User: The site on my target includes its only tryptophan, set in a loop. The target is Phenylacetic acid degradation b from Anaerolineae, possibly just one domain: MAIQYDVFARKAHPEFLEQIGSVEVAEAADVRQAMLAAFGPEQAWLEMLAVPRQAVITVFSEQQEMAQ

My starting antibody Fv is: VH: QVQLVQSGAEVKKPGSSVKVSCKASGYDSDYLFIHWVRQAPGQGLEWMGWIFAKKDDTQYNEKFKGRVTITADKSTSTAYMELSSLRSEDTAVYYCARYEYLKDYWGQGTTVTVSS VL: DIQMTQSPSSLSASVGDRVTITCKASQNIDSSLAWYQQKPGKAPKSLISSASTLQSGVPSRFSGSGSGTDFTLTISSLQPEDFATYFCQQYLYSPRTFGQGTKVEIK

How do they meet?

Expert: The structures and binding effects here all come from computation, not experiment. Numbering is sequential along each chain, and binder residues carry a chain name. The tryptophan, target W45, lies against heavy-chain F33 and W50. The heavy-chain CDR-H3 loop pairs with the strand at target E24, while both chains meet the helix around target Q33 and A37.

User: What happens with heavy-chain Y31F and E100P?

Expert: The mutant scores below the start, which remains the incumbent. Heavy-chain F31 keeps tyrosine's contacts with target Q19, I20 and G21. Proline, which lacks an amide hydrogen, loses the backbone hydrogen bond to target E24, and heavy-chain K103 loses its salt bridge there. That makes proline the likelier cause.

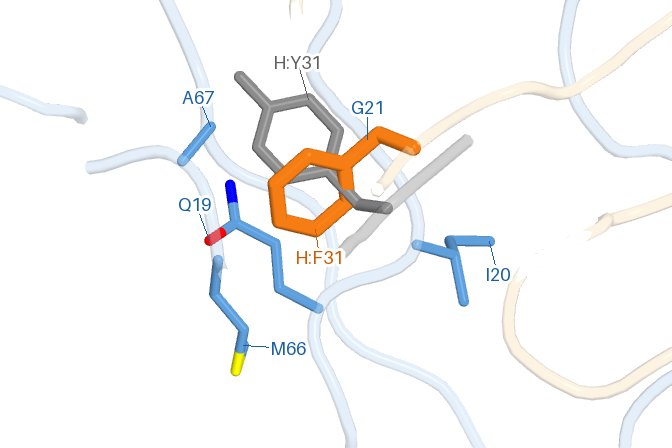
Heavy-chain Y31F beside target Q19, I20 and G21, with the old side chain gray, the new orange and the target blue. Each close-up shows one of several predicted models, with close polar atoms joined by dashes; the text goes by what most predictions agree on, which may be fewer bonds.

User: And heavy-chain D57N and E100M with light-chain S50G?

Expert: This ranks higher and becomes the incumbent. Heavy-chain N57 still touches target K11 but puts no negative charge near target E15. Heavy-chain M100 keeps the backbone bond to target E24 and adds contact with S22. Light-chain position 50 only grazes the target either way. Less repulsion and better packing may both contribute.

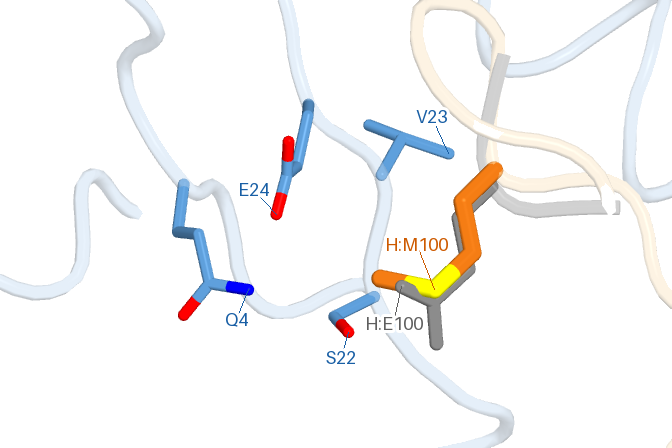
Heavy-chain E100M near target S22, V23 and E24.

User: Heavy-chain K103F with light-chain Y91W?

Expert: The pair is predicted to be strongly deleterious, with no reliable pose. Phenylalanine cannot reproduce lysine's salt bridge to target E24. Tryptophan lacks the hydroxyl of a tyrosine that bonds to target Q33 and rests against L36 and A37.

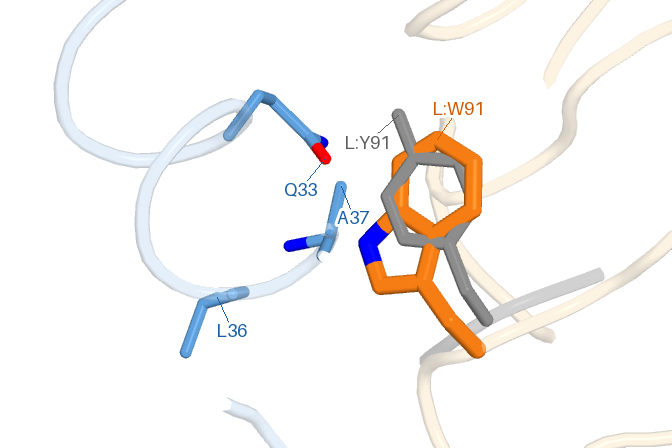
Light-chain Y91W near target Q33, L36 and A37.

User: Heavy-chain Y27A with light-chain R96G?

Expert: They are predicted to impair binding. The tyrosine only brushes target R53, whereas the arginine hydrogen-bonds to the backbone of target L36, A37 and G40. Neither replacement holds any contact, and losing the long basic side chain probably matters more.

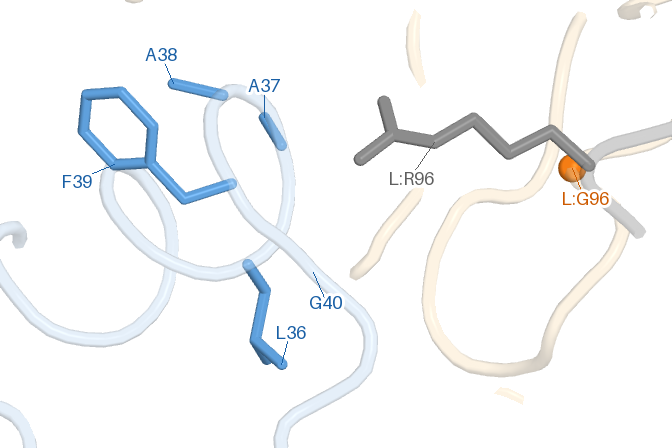
Light-chain R96G near target L36, A37 and G40.

User: Heavy-chain Y101F and L102E?

Expert: This ranks far lower, and its placement is uncertain. In the incumbent, the tyrosine covers target Q33, A34 and A37, and the leucine lines E24 to A26. Glutamate would trade that nonpolar surface for a charge beside target E24, plausibly repelling it.

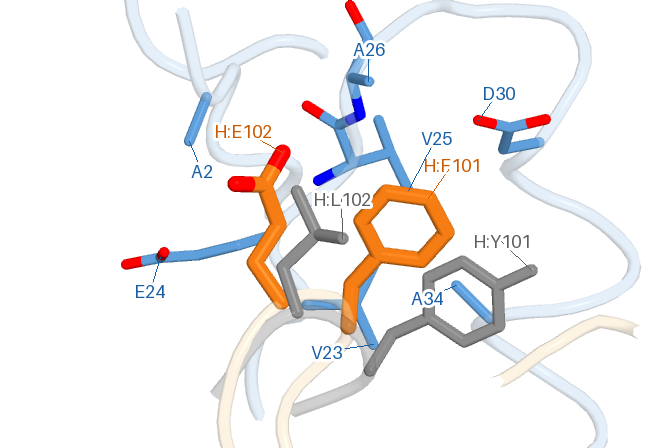
Heavy-chain Y101F and L102E overlaid on the earlier pose, near target E24, V25 and A34.

User: What about heavy-chain F52Y and M100Y with light-chain L92M?

Expert: The mutant scores far below the incumbent. The original residues touch target I20, S22 and L36, respectively. Larger side chains may crowd the strand, but without a dependable pose the cause is unclear.

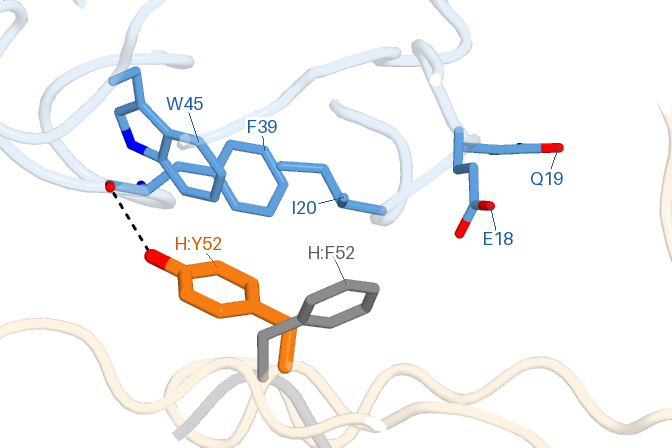
Heavy-chain F52Y near target I20, F39 and W45.

User: Heavy-chain W50I with light-chain S32K?

Expert: These are predicted to impair binding severely, and no convincing pose emerges. Isoleucine lacks the indole that bonds to target G40's backbone and covers A44 and W45. Lysine is also much longer than the serine bonded to target Q33.

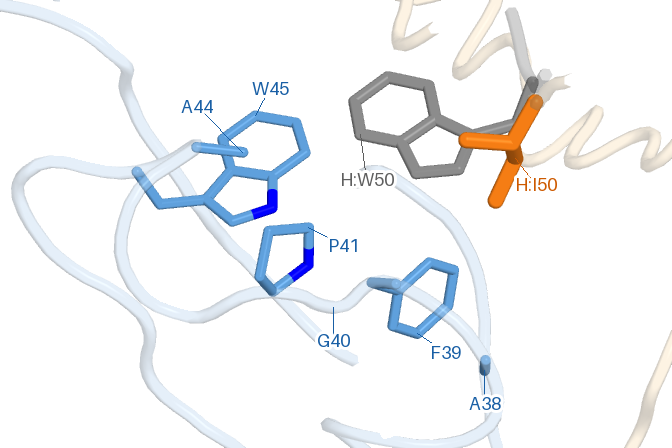
Light gray aside, heavy-chain W50I is overlaid on the earlier pose, near target G40, A44 and W45.

User: Heavy-chain Y101W with light-chain T53N?

Expert: It ranks much lower. Tryptophan extends its reach to target V25 and D30, but heavy-chain M100 and L102 lose their backbone bonds to target E24. Light-chain position 53 stays marginal. The bigger ring may pry the loop off the strand, despite new polar contacts elsewhere.

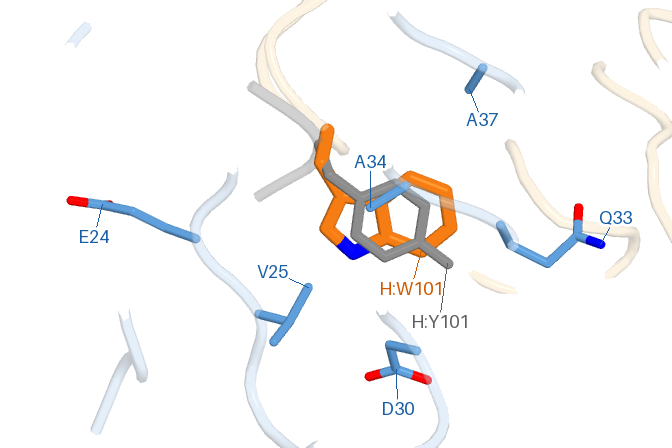
Heavy-chain Y101W near target V25, D30, Q33 and A34.

User: Heavy-chain Y31F and Y101K?

Expert: The combination is predicted to be highly deleterious. The pose shifts, lysine leaves the helix for target E24, and the backbone pairing there breaks. Heavy-chain F31 loses tyrosine's contacts, including a hydrogen bond to target Q19. Phenylalanine stays in place in the earlier mutant, so lysine looks more suspect.

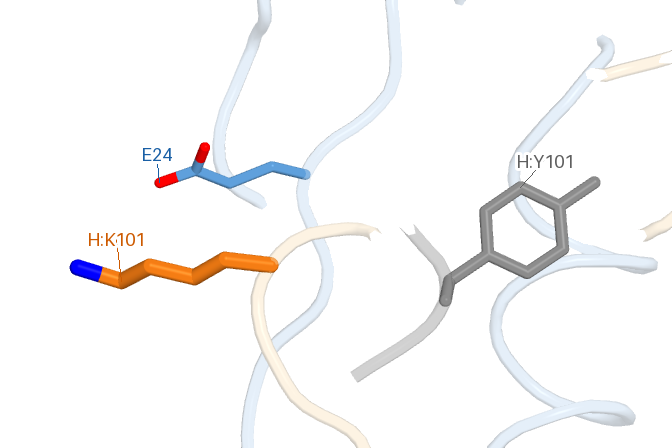
Heavy-chain Y101K near target E24, with the old binder overlaid on the new pose.

User: Heavy-chain Y31P and Y99F?

Expert: This scores above the incumbent and replaces it. Proline gives up the hydrogen bond to target Q19 but nestles against Q19 and I20, while heavy-chain F99 loosens its contact with target A38. Neighbouring heavy-chain D30 gains a hydrogen bond to target S22 and a salt bridge to R53, despite nearing acidic D6. Proline may position the loop for this, though neither replacement is tested alone.

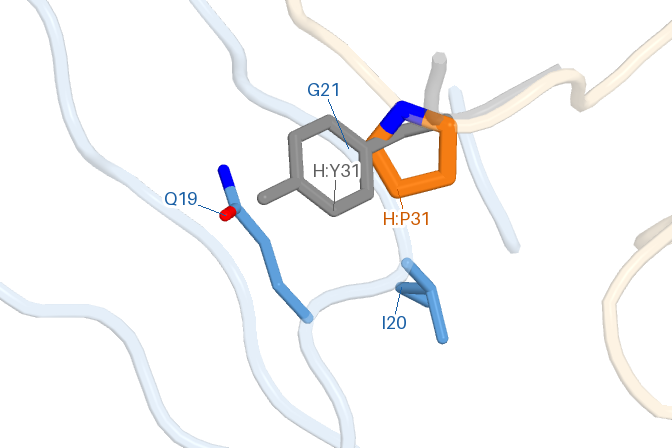
Heavy-chain Y31P beside target Q19, I20 and G21.

User: Heavy-chain F33A, M100D and Y101F?

Expert: The mutant ranks far lower. Alanine abandons the hydrophobic patch of target I20, F39 and W45. Aspartate loses methionine's hold on the strand, and heavy-chain D30 loses its bonds. Heavy-chain F101 keeps tyrosine's contacts, which points toward the other replacements.

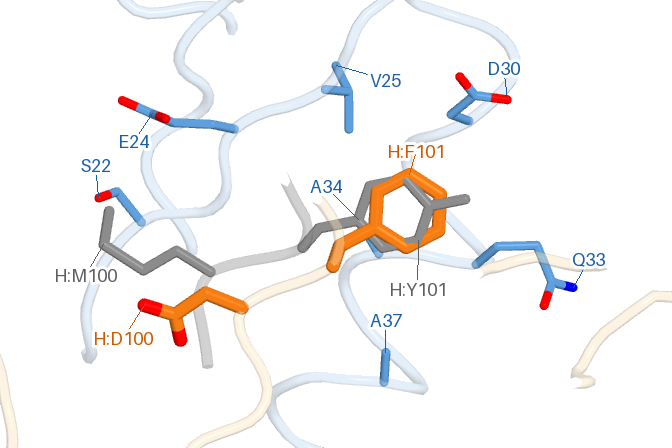
Heavy-chain Y101F and M100D near target S22, E24, V25 and Q33.

User: Heavy-chain R98F and K103Y?

Expert: They score well below the incumbent, by a wide margin. Arginine's faint contact with target S22 disappears, and tyrosine only skims target E24, where lysine rests. These small changes hardly explain the drop, though removing positive charges near an acidic residue may contribute.

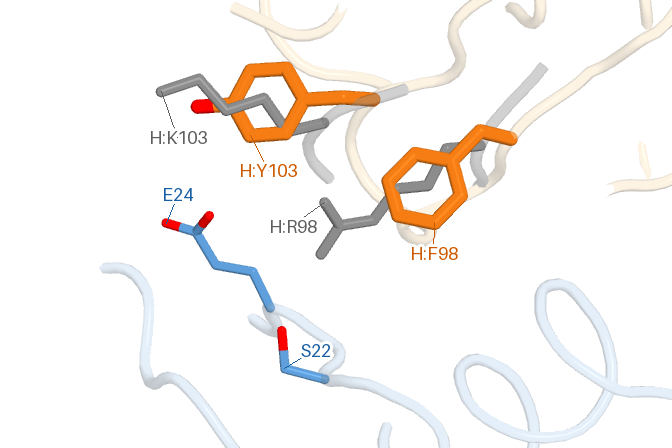
Heavy-chain K103Y and R98F near target S22 and E24.

User: Heavy-chain D30T and N57T?

Expert: This is predicted to be deleterious. Heavy-chain T30 escapes the like charge of target D6 but forfeits the bonds to S22 and R53. Heavy-chain T57 sits closer against target K11. The aspartate's bonds appear worth the repulsion.

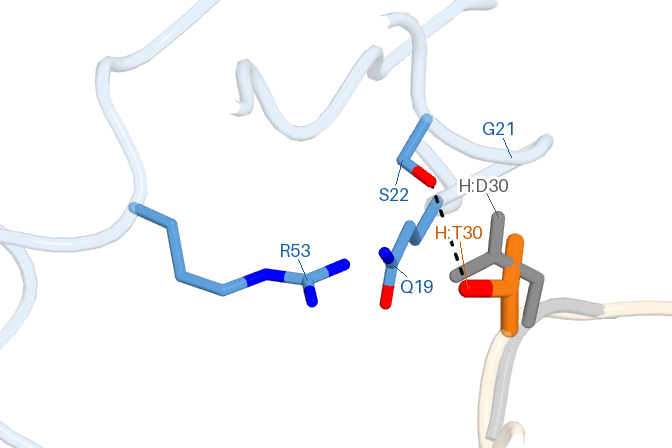
Heavy-chain D30T near target G21, S22 and R53.

User: Heavy-chain F99D and Y101R?

Expert: It ranks much lower, without a trustworthy pose. Both replacements put charges where rings face largely nonpolar surface, around target A37 and A38 for the phenylalanine and V25 and A34 for the tyrosine. Burying those charges is probably costly.

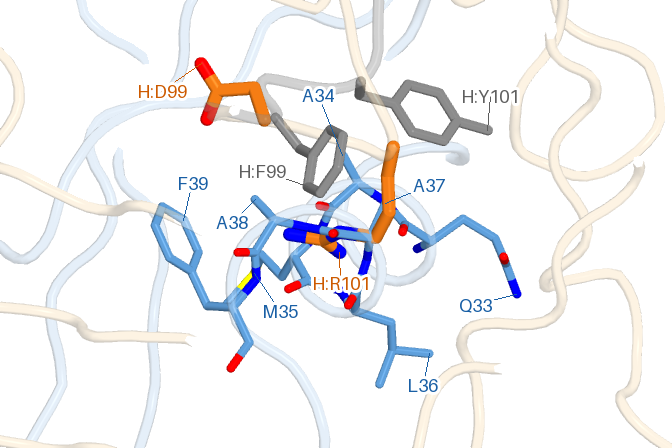
Heavy-chain Y101R and F99D overlaid on the earlier pose, near target A34, A37 and A38.

User: Heavy-chain F52Y with light-chain S32Q and L92G?

Expert: These are predicted to impair binding greatly, and placement is again unreliable. A hydroxyl may fit poorly beside target I20, as in the other mutant with this tyrosine. However, glutamine may also disturb serine's bond to target Q33, and glycine removes a slight contact with L36 and P41.

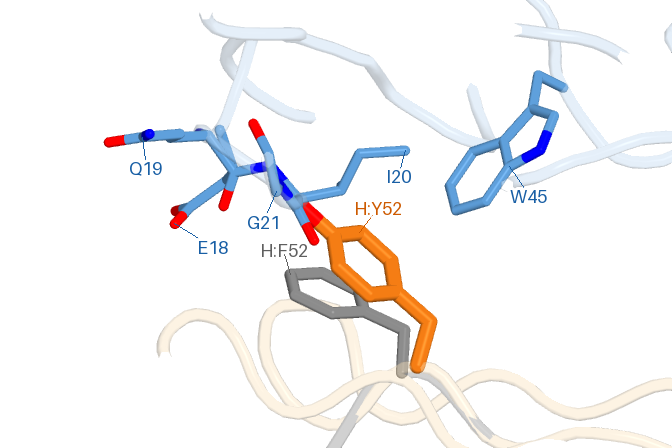
Heavy-chain F52Y overlaid on the earlier pose, near target Q19, I20 and W45.

User: Heavy-chain W50M with light-chain S31L and T53H?

Expert: The mutant scores far below the incumbent. Leucine gains contact with target Q33 and histidine bonds to target D30. But methionine loses the bond to target G40 and the contacts with A44 and W45, and heavy-chain L102 loses its strand pairing. The indole seems hard to replace.

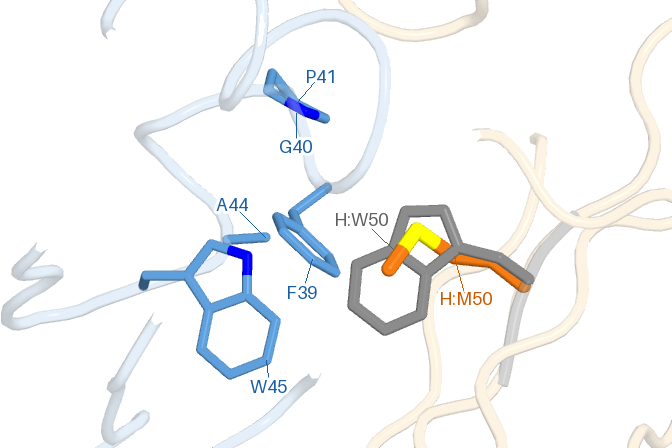
Heavy-chain W50M near target G40, A44 and W45.

User: Heavy-chain F33Y and K55P?

Expert: They are predicted to be strongly deleterious. Tyrosine bonds to target S22's backbone and keeps F39, but leaves I20 and W45. Proline touches target W45 instead of forming a salt bridge with E18. The new contacts apparently do not repay those lost.

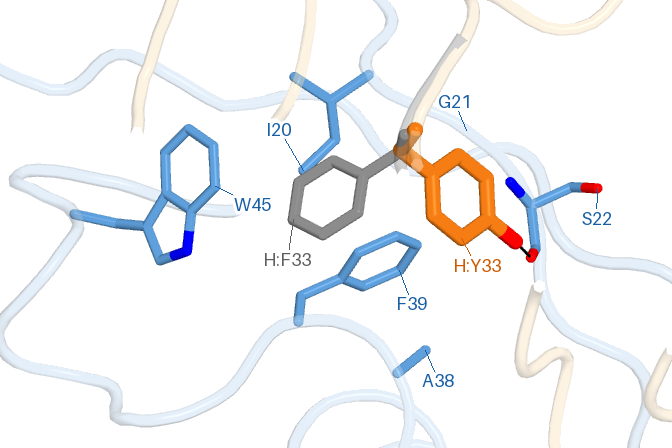
Heavy-chain F33Y near target I20, S22, F39 and W45.

User: Light-chain S31H and R96K?

Expert: This is predicted to be neutral, so the incumbent stays. Histidine makes fuller contact with target Q33, while lysine loses arginine's bonds to the backbone of target L36 and A37. The effects may cancel, or keeping a long basic side chain may suffice.

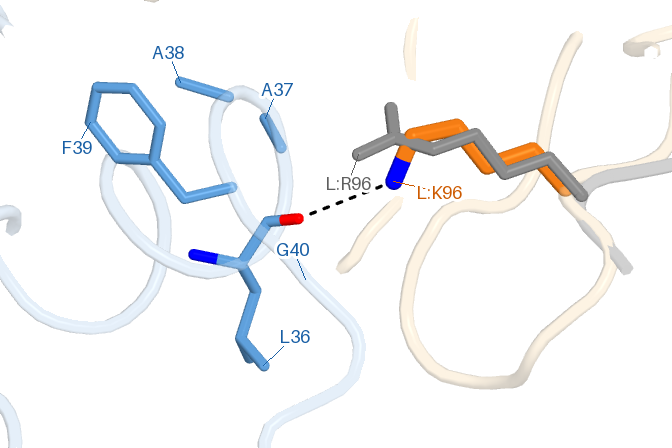
Light-chain R96K near target L36, A37 and G40.

User: Which design comes out best, and what does this target want?

Expert: The best carries heavy-chain Y31P, D57N, Y99F and E100M with light-chain S50G. It ranks far higher than the start, with moderate confidence in its predicted interface: VH: QVQLVQSGAEVKKPGSSVKVSCKASGYDSDPLFIHWVRQAPGQGLEWMGWIFAKKDNTQYNEKFKGRVTITADKSTSTAYMELSSLRSEDTAVYYCARFMYLKDYWGQGTTVTVSS VL: DIQMTQSPSSLSASVGDRVTITCKASQNIDSSLAWYQQKPGKAPKSLISGASTLQSGVPSRFSGSGSGTDFTLTISSLQPEDFATYFCQQYLYSPRTFGQGTKVEIK

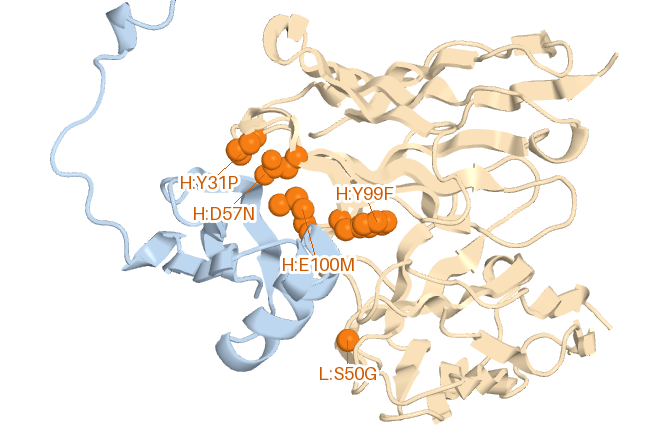
The final complex, with the target pale blue, the binder pale orange and changed side chains as orange spheres.

The predictions favor aromatic side chains at heavy-chain F33, W50 and F52, over the patch formed by target I20, F39 and W45. They favor heavy-chain M100 and L102 pairing with target E24's backbone, with K103 beside its acid and a tyrosine-sized ring at heavy-chain 101. Heavy-chain D30 suits target S22 and R53, heavy-chain K54 and K55 suit target E18, and a neutral heavy-chain 57 avoids repelling target E15. Along the helix, they favor light-chain S32 and Y91 bonding to target Q33, and a long basic residue at light-chain 96.

Every mutant changes several positions, so individual preferences remain inferences. The predictions argue against proline at heavy-chain 100, charges at heavy-chain 99, 101 or 102, shrinking the central aromatics or adding a hydroxyl at heavy-chain 33 or 52, and any gain in contact that costs the backbone pairing with target E24.